Antibody Fv variants against S23 ribosomal protein

The target was S23 ribosomal protein: MREYGFEKLSVWQNSRKLVKQVYCLTKQLPSEEKFGLSSQMQRAIVSVSSNIAEGASRAGNKDQSHFYQTAYASLMEVLCQLMLCFDLGFIKEEKYNNIREAIDKISYQINQLRNSALNKPSQPSQPSQPSQPSKPSQSK

The starting Fv, with its heavy chain (HC) and light chain (LC) each numbered sequentially, was: VH: QITLKESGPTLVKPTQTLTLTCTFSGFSLSSGFTDESWIRQPPGKALEWLASIDWDDEKDYNPSLKSRLTVTKDTSKNQVVLTMTNMDPVDTATYYCARDDGFGFDYWGQGTLVTVSS VL: DIQMTQSPSSLSTSVGDRVTITCRASQDVYKFLAWYQQKPGKAPKLLIYDASKLESGVASRFSGSGSGTDFTFTISSLQPEDVATYFCQQDLLTPYTFGQGTKLEIK

A model of the two together, with the target as the first chain:
Amino acid sequence: MREYGFEKLSVWQNSRKLVKQVYCLTKQLPSEEKFGLSSQMQRAIVSVSSNIAEGASRAGNKDQSHFYQTAYASLMEVLCQLMLCFDLGFIKEEKYNNIREAIDKISYQINQLRNSALNKPSQPSQPSQPSQPSKPSQSK
Amino acid sequence: QITLKESGPTLVKPTQTLTLTCTFSGFSLSSGFTDESWIRQPPGKALEWLASIDWDDEKDYNPSLKSRLTVTKDTSKNQVVLTMTNMDPVDTATYYCARDDGFGFDYWGQGTLVTVSS
Amino acid sequence: DIQMTQSPSSLSTSVGDRVTITCRASQDVYKFLAWYQQKPGKAPKLLIYDASKLESGVASRFSGSGSGTDFTFTISSLQPEDVATYFCQQDLLTPYTFGQGTKLEIK
Repeated sequence: MREYGFEKLSVWQNSRKLVKQVYCLTKQLPSEEKFGLSSQMQRAIVSVSSNIAEGASRAGNKDQSHFYQTAYASLMEVLCQLMLCFDLGFIKEEKYNNIREAIDKISYQINQLRNSALNKPSQPSQPSQPSQPSKPSQSK
Repeated sequence: QITLKESGPTLVKPTQTLTLTCTFSGFSLSSGFTDESWIRQPPGKALEWLASIDWDDEKDYNPSLKSRLTVTKDTSKNQVVLTMTNMDPVDTATYYCARDDGFGFDYWGQGTLVTVSS
Repeated sequence: DIQMTQSPSSLSTSVGDRVTITCRASQDVYKFLAWYQQKPGKAPKLLIYDASKLESGVASRFSGSGSGTDFTFTISSLQPEDVATYFCQQDLLTPYTFGQGTKLEIK
């Protein structure tokens, strides 16, 4: 079976895994959120994967960086919605910290792709939001 | 108490297929959001990540070895299985299974030494 | 693949001494670096994750610092039970890669 270039990107593969985690999380939200946070988080996280794939498929550096920036913005939307889920008591701290770590990793990888597309190899890495989880994860 | 235990042959001839099983206790493979990995360490050398299988049965392989590796999960037996084809003496190593909860490999099996020789 | 290079490869020092081990990644891994301890004949044990966070149940004399490509692991006061090999590992990109290890001995 043919494998397209974006399928080989670790950040795209990690975003697929995050899509599954977000979908699993949104099934646990109250039924009142079906057309609220659940729907919005699902759309935002799919947009992350879609824009990474689209950016990787473009030939021009500025086109690529634009799609990667859109993917990054969608990921920040997911982060905001995850924080709201935690603030509203829909998810526990352990789940929040776990998904937050995955978001931190993917956001950094997207920034690396965007900076590479802009042809700025000597620019220091600039993770957009290093967040400190409240507590480290324990065996469950 | 979470524990992992590798089992399988300790001596394999060149060209044979190695099959290793990791059995999990104190943790259900059907109820977590963790990845399970196989990692090897040749005598006196660095650890080498081989493969992972996630909670949703998605697999990831070290590209240098991908054509020789297959990882599967049997949640009814709480086991993860690694298959490695066409074994060679350079594959002699201690093979570990390990759990990754997103923050690193927090639980490891004791390891099993696999020797590949004629 | 991201190559992880540790320094030194071995170290011999006295009980009570401060121990410092460095790890360099061939490309920027931000905070996504872990440190492991491996005693002879045993599996690795996770000590530090996210470059500087102490794993639960790990003694406070162990610490880590750094970001990007240069990372440092420190034992503030070496104890006899700390004789082991120590490895760094980047956790950002597959294939996950480990440093070659630093063998720590007591004089």

All structures and effects described here were computed from models of the binding interface, not measured.

Round 1 put histidine in place of HC Phe33, a CDR-H1 residue that rested against target Cys24 and Lys95. The edit was expected to reduce affinity sharply, and the starting sequence remained the working design. The variant could not be placed reliably on the target. A smaller, more polar ring probably suited the cysteine and the lysine's hydrocarbon stem poorly.

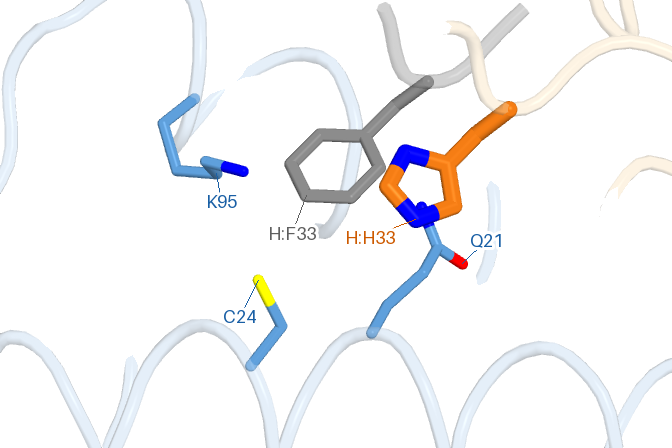
Histidine (orange) in place of HC Phe33 (gray), with target Gln21, Cys24 and Lys95 in blue. Here and below, any dashes link polar atoms that lie close in one sampled model; a bond that most other predictions lack is treated as absent in the text.

Round 2 combined arginine in place of LC Tyr30, which lay against target Tyr108 from CDR-L1, with threonine in place of LC Lys53, a CDR-L2 residue without a stable target contact. A large reduction in affinity was expected, and neither edit was kept. No dependable binding geometry emerged. Losing the contact between the two tyrosines was a plausible cause, though the edits could not be separated.

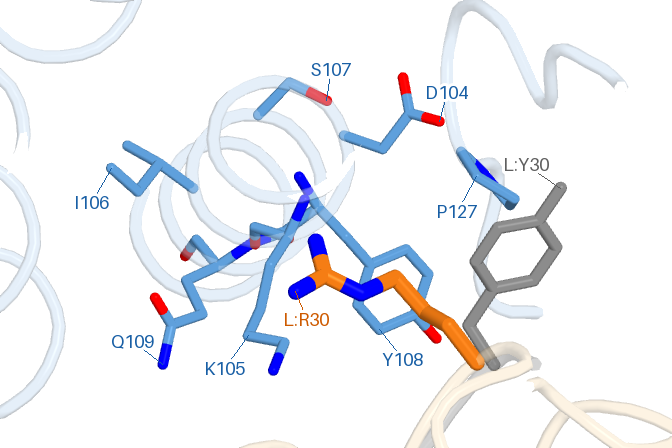
Arginine in place of LC Tyr30, overlaid on the earlier pose, near target Asp104, Lys105 and Tyr108.

Round 3 tried methionine in place of LC Lys53 and serine in place of LC Leu92. The lysine had no regular partner, while the CDR-L3 leucine touched target Tyr108 and Gln109 and made a backbone hydrogen bond to the latter. The pair was expected to reduce affinity greatly and was dropped. The modelled complex was too uncertain to read contacts from, but the loss of leucine's nonpolar bulk may have contributed.

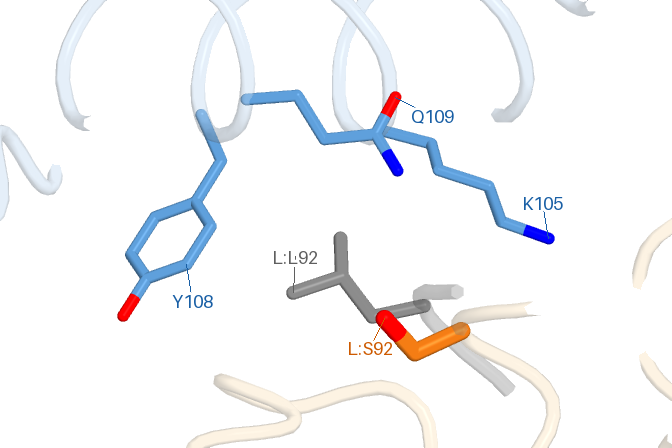
Serine in place of LC Leu92, with target Lys105, Tyr108 and Gln109.

Round 4 placed aspartate in place of LC Leu93, which leaned on target Gln109 from CDR-L3. This was expected to enhance affinity, and the variant became the working design. LC Asp93 formed hydrogen bonds to target Ser10 and Gln109, suggesting that this polar patch preferred an acceptor to a hydrocarbon. The Fv also shifted, bringing HC Trp55 against target Cys24 and LC Phe32 against target Glu101, while HC Asp56 lost its packing against target Lys20.

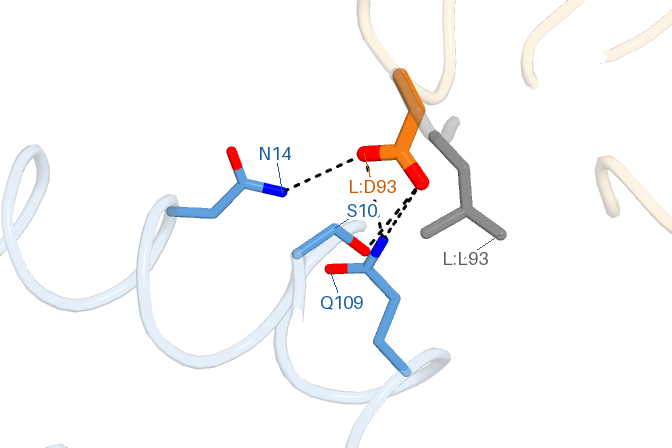
Aspartate in place of LC Leu93, with target Ser10, Asn14 and Gln109.

Round 5 tested isoleucine in place of LC Phe32, whose CDR-L1 ring lay across target Glu101, Asp104 and Lys105. Affinity was expected to be much reduced, so phenylalanine stayed. The prediction gave no trustworthy arrangement of the complex. Hydrophobicity alone seemed insufficient here, perhaps because a short, branched side chain could not cover the same surface as a flat ring.

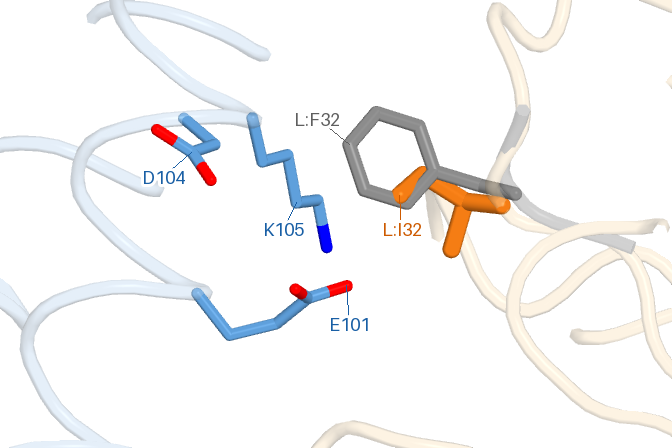
Isoleucine in place of LC Phe32, with target Glu101, Asp104 and Lys105.

Round 6 paired aspartate in place of HC Glu36, which had no consistent target contact, with arginine in place of LC Tyr30, the partner of target Tyr108. Together they were expected to reduce affinity severely, and the working design was unchanged. The binding geometry was again unresolved. Sharing an edit with round 2 cast suspicion on the arginine, although it was never tested alone.

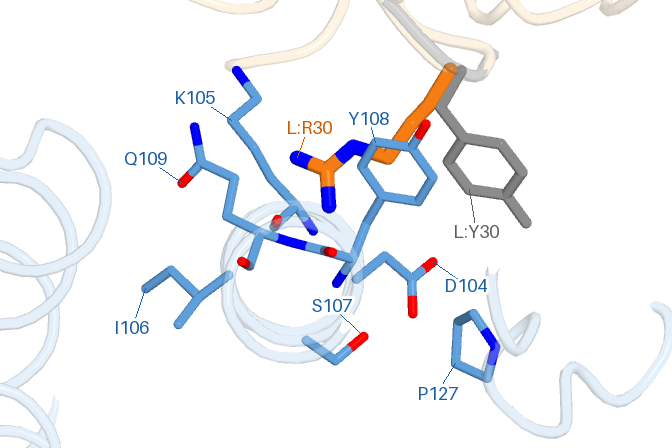
Arginine in place of LC Tyr30, superposed on the earlier pose, near target Lys105, Tyr108 and Gln109.

Round 7 introduced phenylalanine in place of HC Asp101 and alanine in place of LC Glu55. The CDR-H3 aspartate made a backbone hydrogen bond to target Asn98, whereas the CDR-L2 glutamate had no lasting contact. The combination was expected to enhance affinity, and both edits were carried forward. HC Phe101 kept the backbone bond and settled against target Glu94 and Asn98, and in the adjusted pose HC Phe103 also reached that asparagine. LC Ala55 gained no partner, so the added packing was the likelier explanation, though this round alone could not establish it.

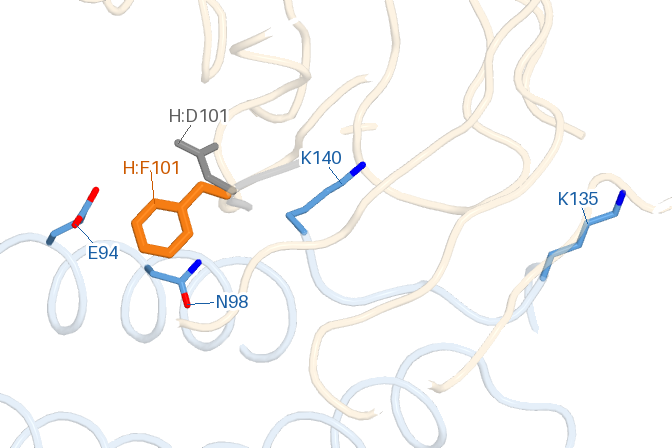
Phenylalanine in place of HC Asp101, with target Glu94 and Asn98.

Round 8 used aspartate in place of LC Tyr30, which contacted target Tyr108, and serine in place of LC Asp93, which by then only grazed target Ser10 and Gln109. Reduced affinity was expected, and both were set aside. LC Asp30 still met target Tyr108, but LC Ser93 held no steady contact, and a change of pose left LC Asp91 near target Glu101. The missing ring, the shorter reach of serine or repulsion between those acids could each have played a part.

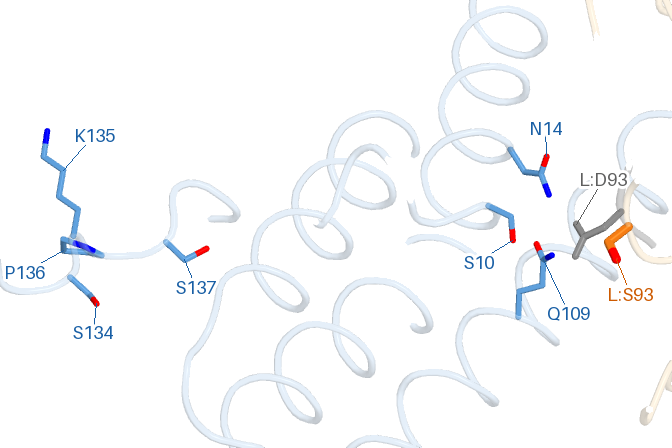
Serine in place of LC Asp93, with target Ser10, Asn14 and Gln109.

Round 9 put aspartate back in place of HC Phe101, whose ring covered target Glu94 and Asn98. The reversal was expected to reduce affinity and was not adopted. The aspartate only brushed target Asn98, and a new salt bridge between HC Asp60 and target Lys17 apparently did not compensate. Because LC Ala55 was unchanged, this comparison isolated a predicted benefit from the phenylalanine.

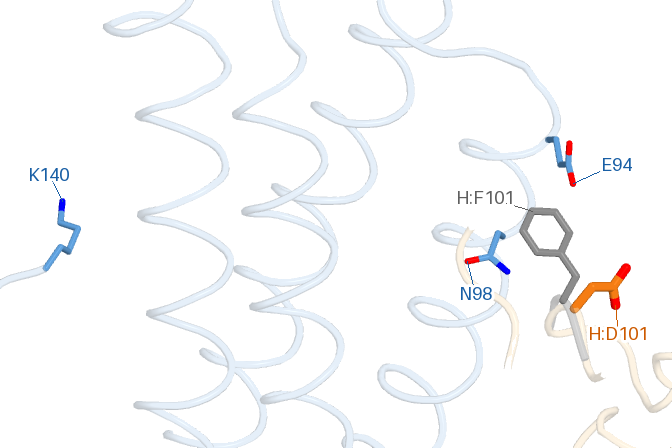
Aspartate in place of HC Phe101, with target Glu94 and Asn98.

Round 10 tried aspartate in place of HC Glu58, a CDR-H2 residue salt-bridged to target Lys20. The shorter acid was expected to enhance affinity and joined the working design. It kept the same salt bridge while the Fv moved, so the contacts did not explain the gain.

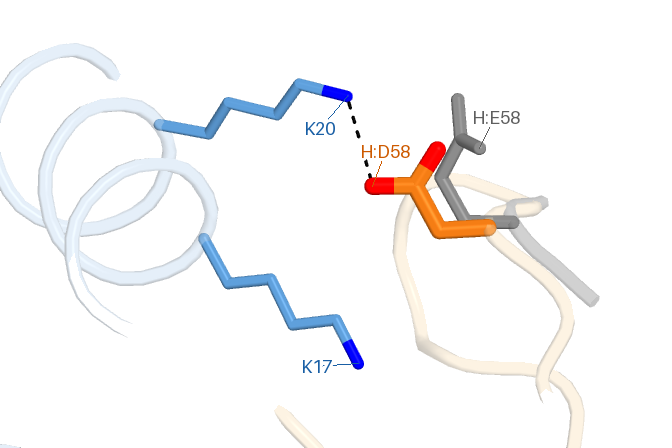
Aspartate in place of HC Glu58, with target Lys17 and Lys20.

Round 11 combined aspartate in place of HC Phe101, which lay on target Glu94 and Asn98, with leucine in place of LC Asp93, then hydrogen-bonded to target Ser10. These edits were expected to reduce affinity substantially, and neither was retained. In a shifted pose, HC Asp101 kept only the backbone bond to target Asn98, and LC Leu93 scarcely reached target Ser10 and Gln109. The penalty exceeded that of round 9, consistent with both positions contributing.

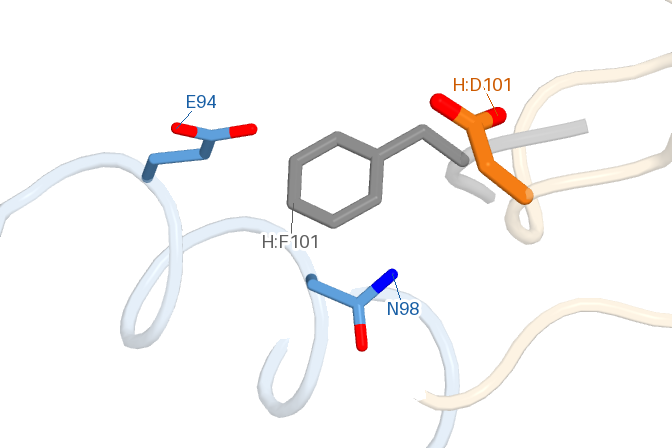
Aspartate in place of HC Phe101, beside target Glu94 and Asn98.

Round 12 tested lysine in place of LC Phe32, the ring spanning target Glu101, Asp104 and Lys105. A steep reduction in affinity was expected, so the ring was kept. The lysine formed a salt bridge to target Glu101 but gave up the packing. As the Fv moved, LC Tyr30 engaged target Asp104, LC Leu92 gained a backbone hydrogen bond to target Lys105, and LC Asp91 lost its salt bridge to that lysine. Together with round 5, this suggested that neither complementary charge nor aliphatic bulk could replace the aromatic face.

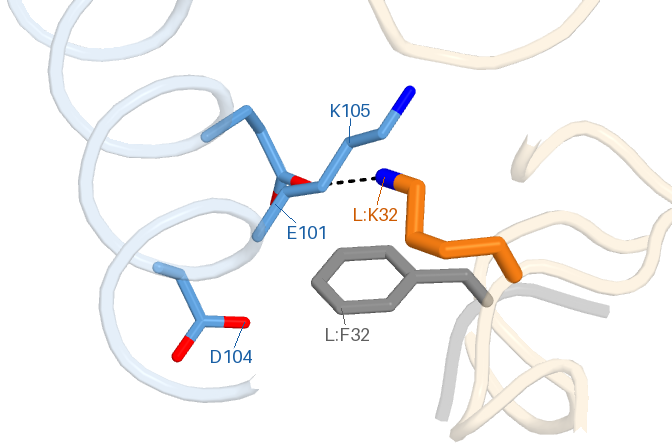
Lysine in place of LC Phe32, with target Glu101, Asp104 and Lys105.

Round 13 put tyrosine in place of HC Phe101, against target Glu94 and Asn98. Affinity was expected to stay about the same, and the working design kept phenylalanine. Tyrosine reproduced the packing and the backbone bond, although the pose changed and HC Phe103 drew away from target Asn98. The ring appeared to be what mattered, with the hydroxyl offering no net advantage.

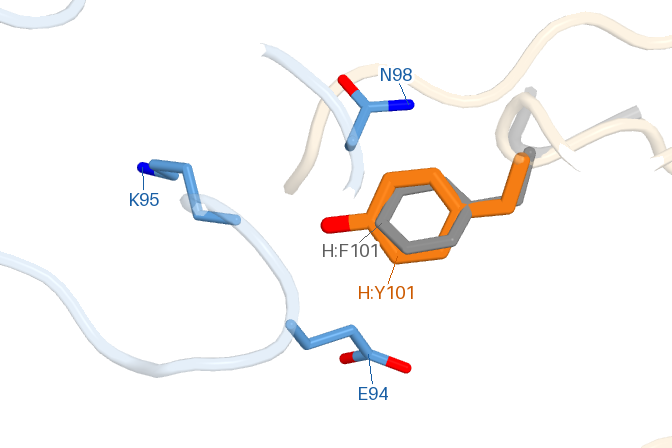
Tyrosine in place of HC Phe101, with target Glu94, Lys95 and Asn98.

Round 14 examined serine in place of LC Leu92, which by now nestled against target Lys105 and Gln109. On its own, this edit was expected to reduce affinity greatly, and it was discarded. Serine made only a backbone hydrogen bond to target Lys105. In the altered pose HC Phe33 gained a backbone bond to target Asn98, but HC Phe103 left target Asn98 and Glu101, and LC Phe32 left target Asp104. The leucine probably helped seat the wider interface, and its removal could also have accounted for round 3.

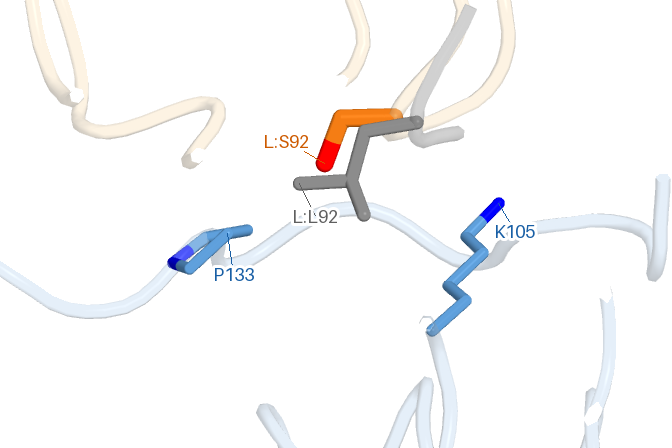
Serine in place of LC Leu92, with the earlier binder overlaid on the new pose, near target Lys105 and Pro133.

Round 15 tried isoleucine in place of LC Leu92, again starting from contacts with target Lys105 and Gln109. Little change in affinity was expected, and leucine remained. Isoleucine still pressed against target Lys105, though the pose moved and both the contact with target Gln109 and the LC Asp91 salt bridge disappeared. Nonpolar bulk beside the lysine therefore seemed more important than either lost interaction.

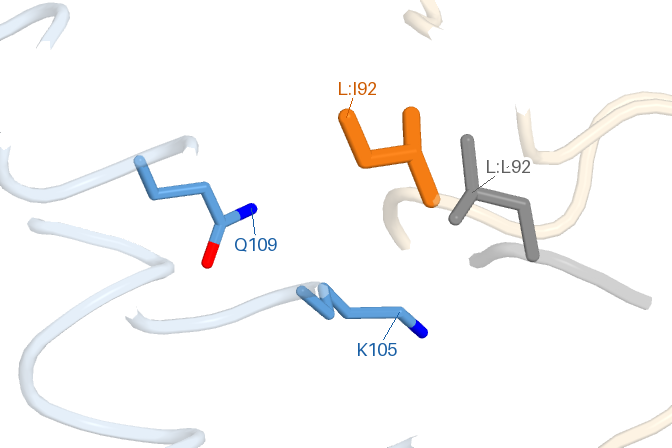
Isoleucine in place of LC Leu92, with target Lys105 and Gln109.

The best design overall was the working design from round 10, carrying HC Asp58, HC Phe101, LC Ala55 and LC Asp93. These edits together were expected to enhance affinity greatly over the start. Its sequence was: VH: QITLKESGPTLVKPTQTLTLTCTFSGFSLSSGFTDESWIRQPPGKALEWLASIDWDDDKDYNPSLKSRLTVTKDTSKNQVVLTMTNMDPVDTATYYCARDFGFGFDYWGQGTLVTVSS VL: DIQMTQSPSSLSTSVGDRVTITCRASQDVYKFLAWYQQKPGKAPKLLIYDASKLASGVASRFSGSGSGTDFTFTISSLQPEDVATYFCQQDLDTPYTFGQGTKLEIK

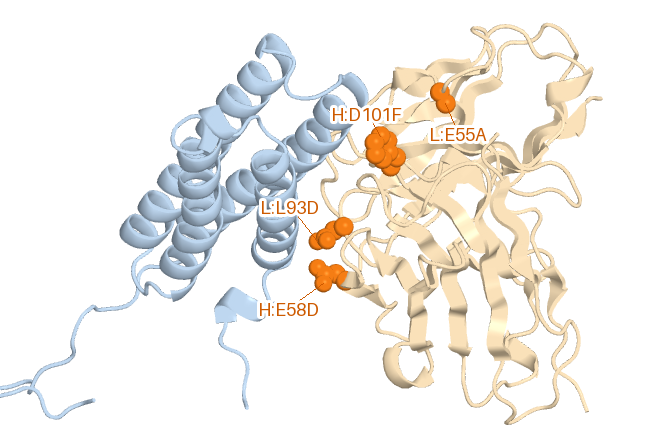
The final complex, with the target in pale blue, the Fv in pale orange and side chains differing from the start as orange spheres.

The predictions favored aromatic rings laid along the target's helices: HC Phe33 at target Cys24 and Lys95, LC Phe32 across target Glu101, Asp104 and Lys105, and phenylalanine or tyrosine at HC position 101 over target Glu94 and Asn98. They also favored leucine or isoleucine at LC position 92 beside target Lys105, aspartate at LC position 93 near target Ser10, and aspartate over glutamate at HC position 58 opposite target Lys20. LC Tyr30 against target Tyr108 looked worth keeping, although that evidence came only from paired edits. The main thing to avoid was exchanging a large packing residue for a smaller or more polar one, even where the target surface was charged and the replacement offered a salt bridge.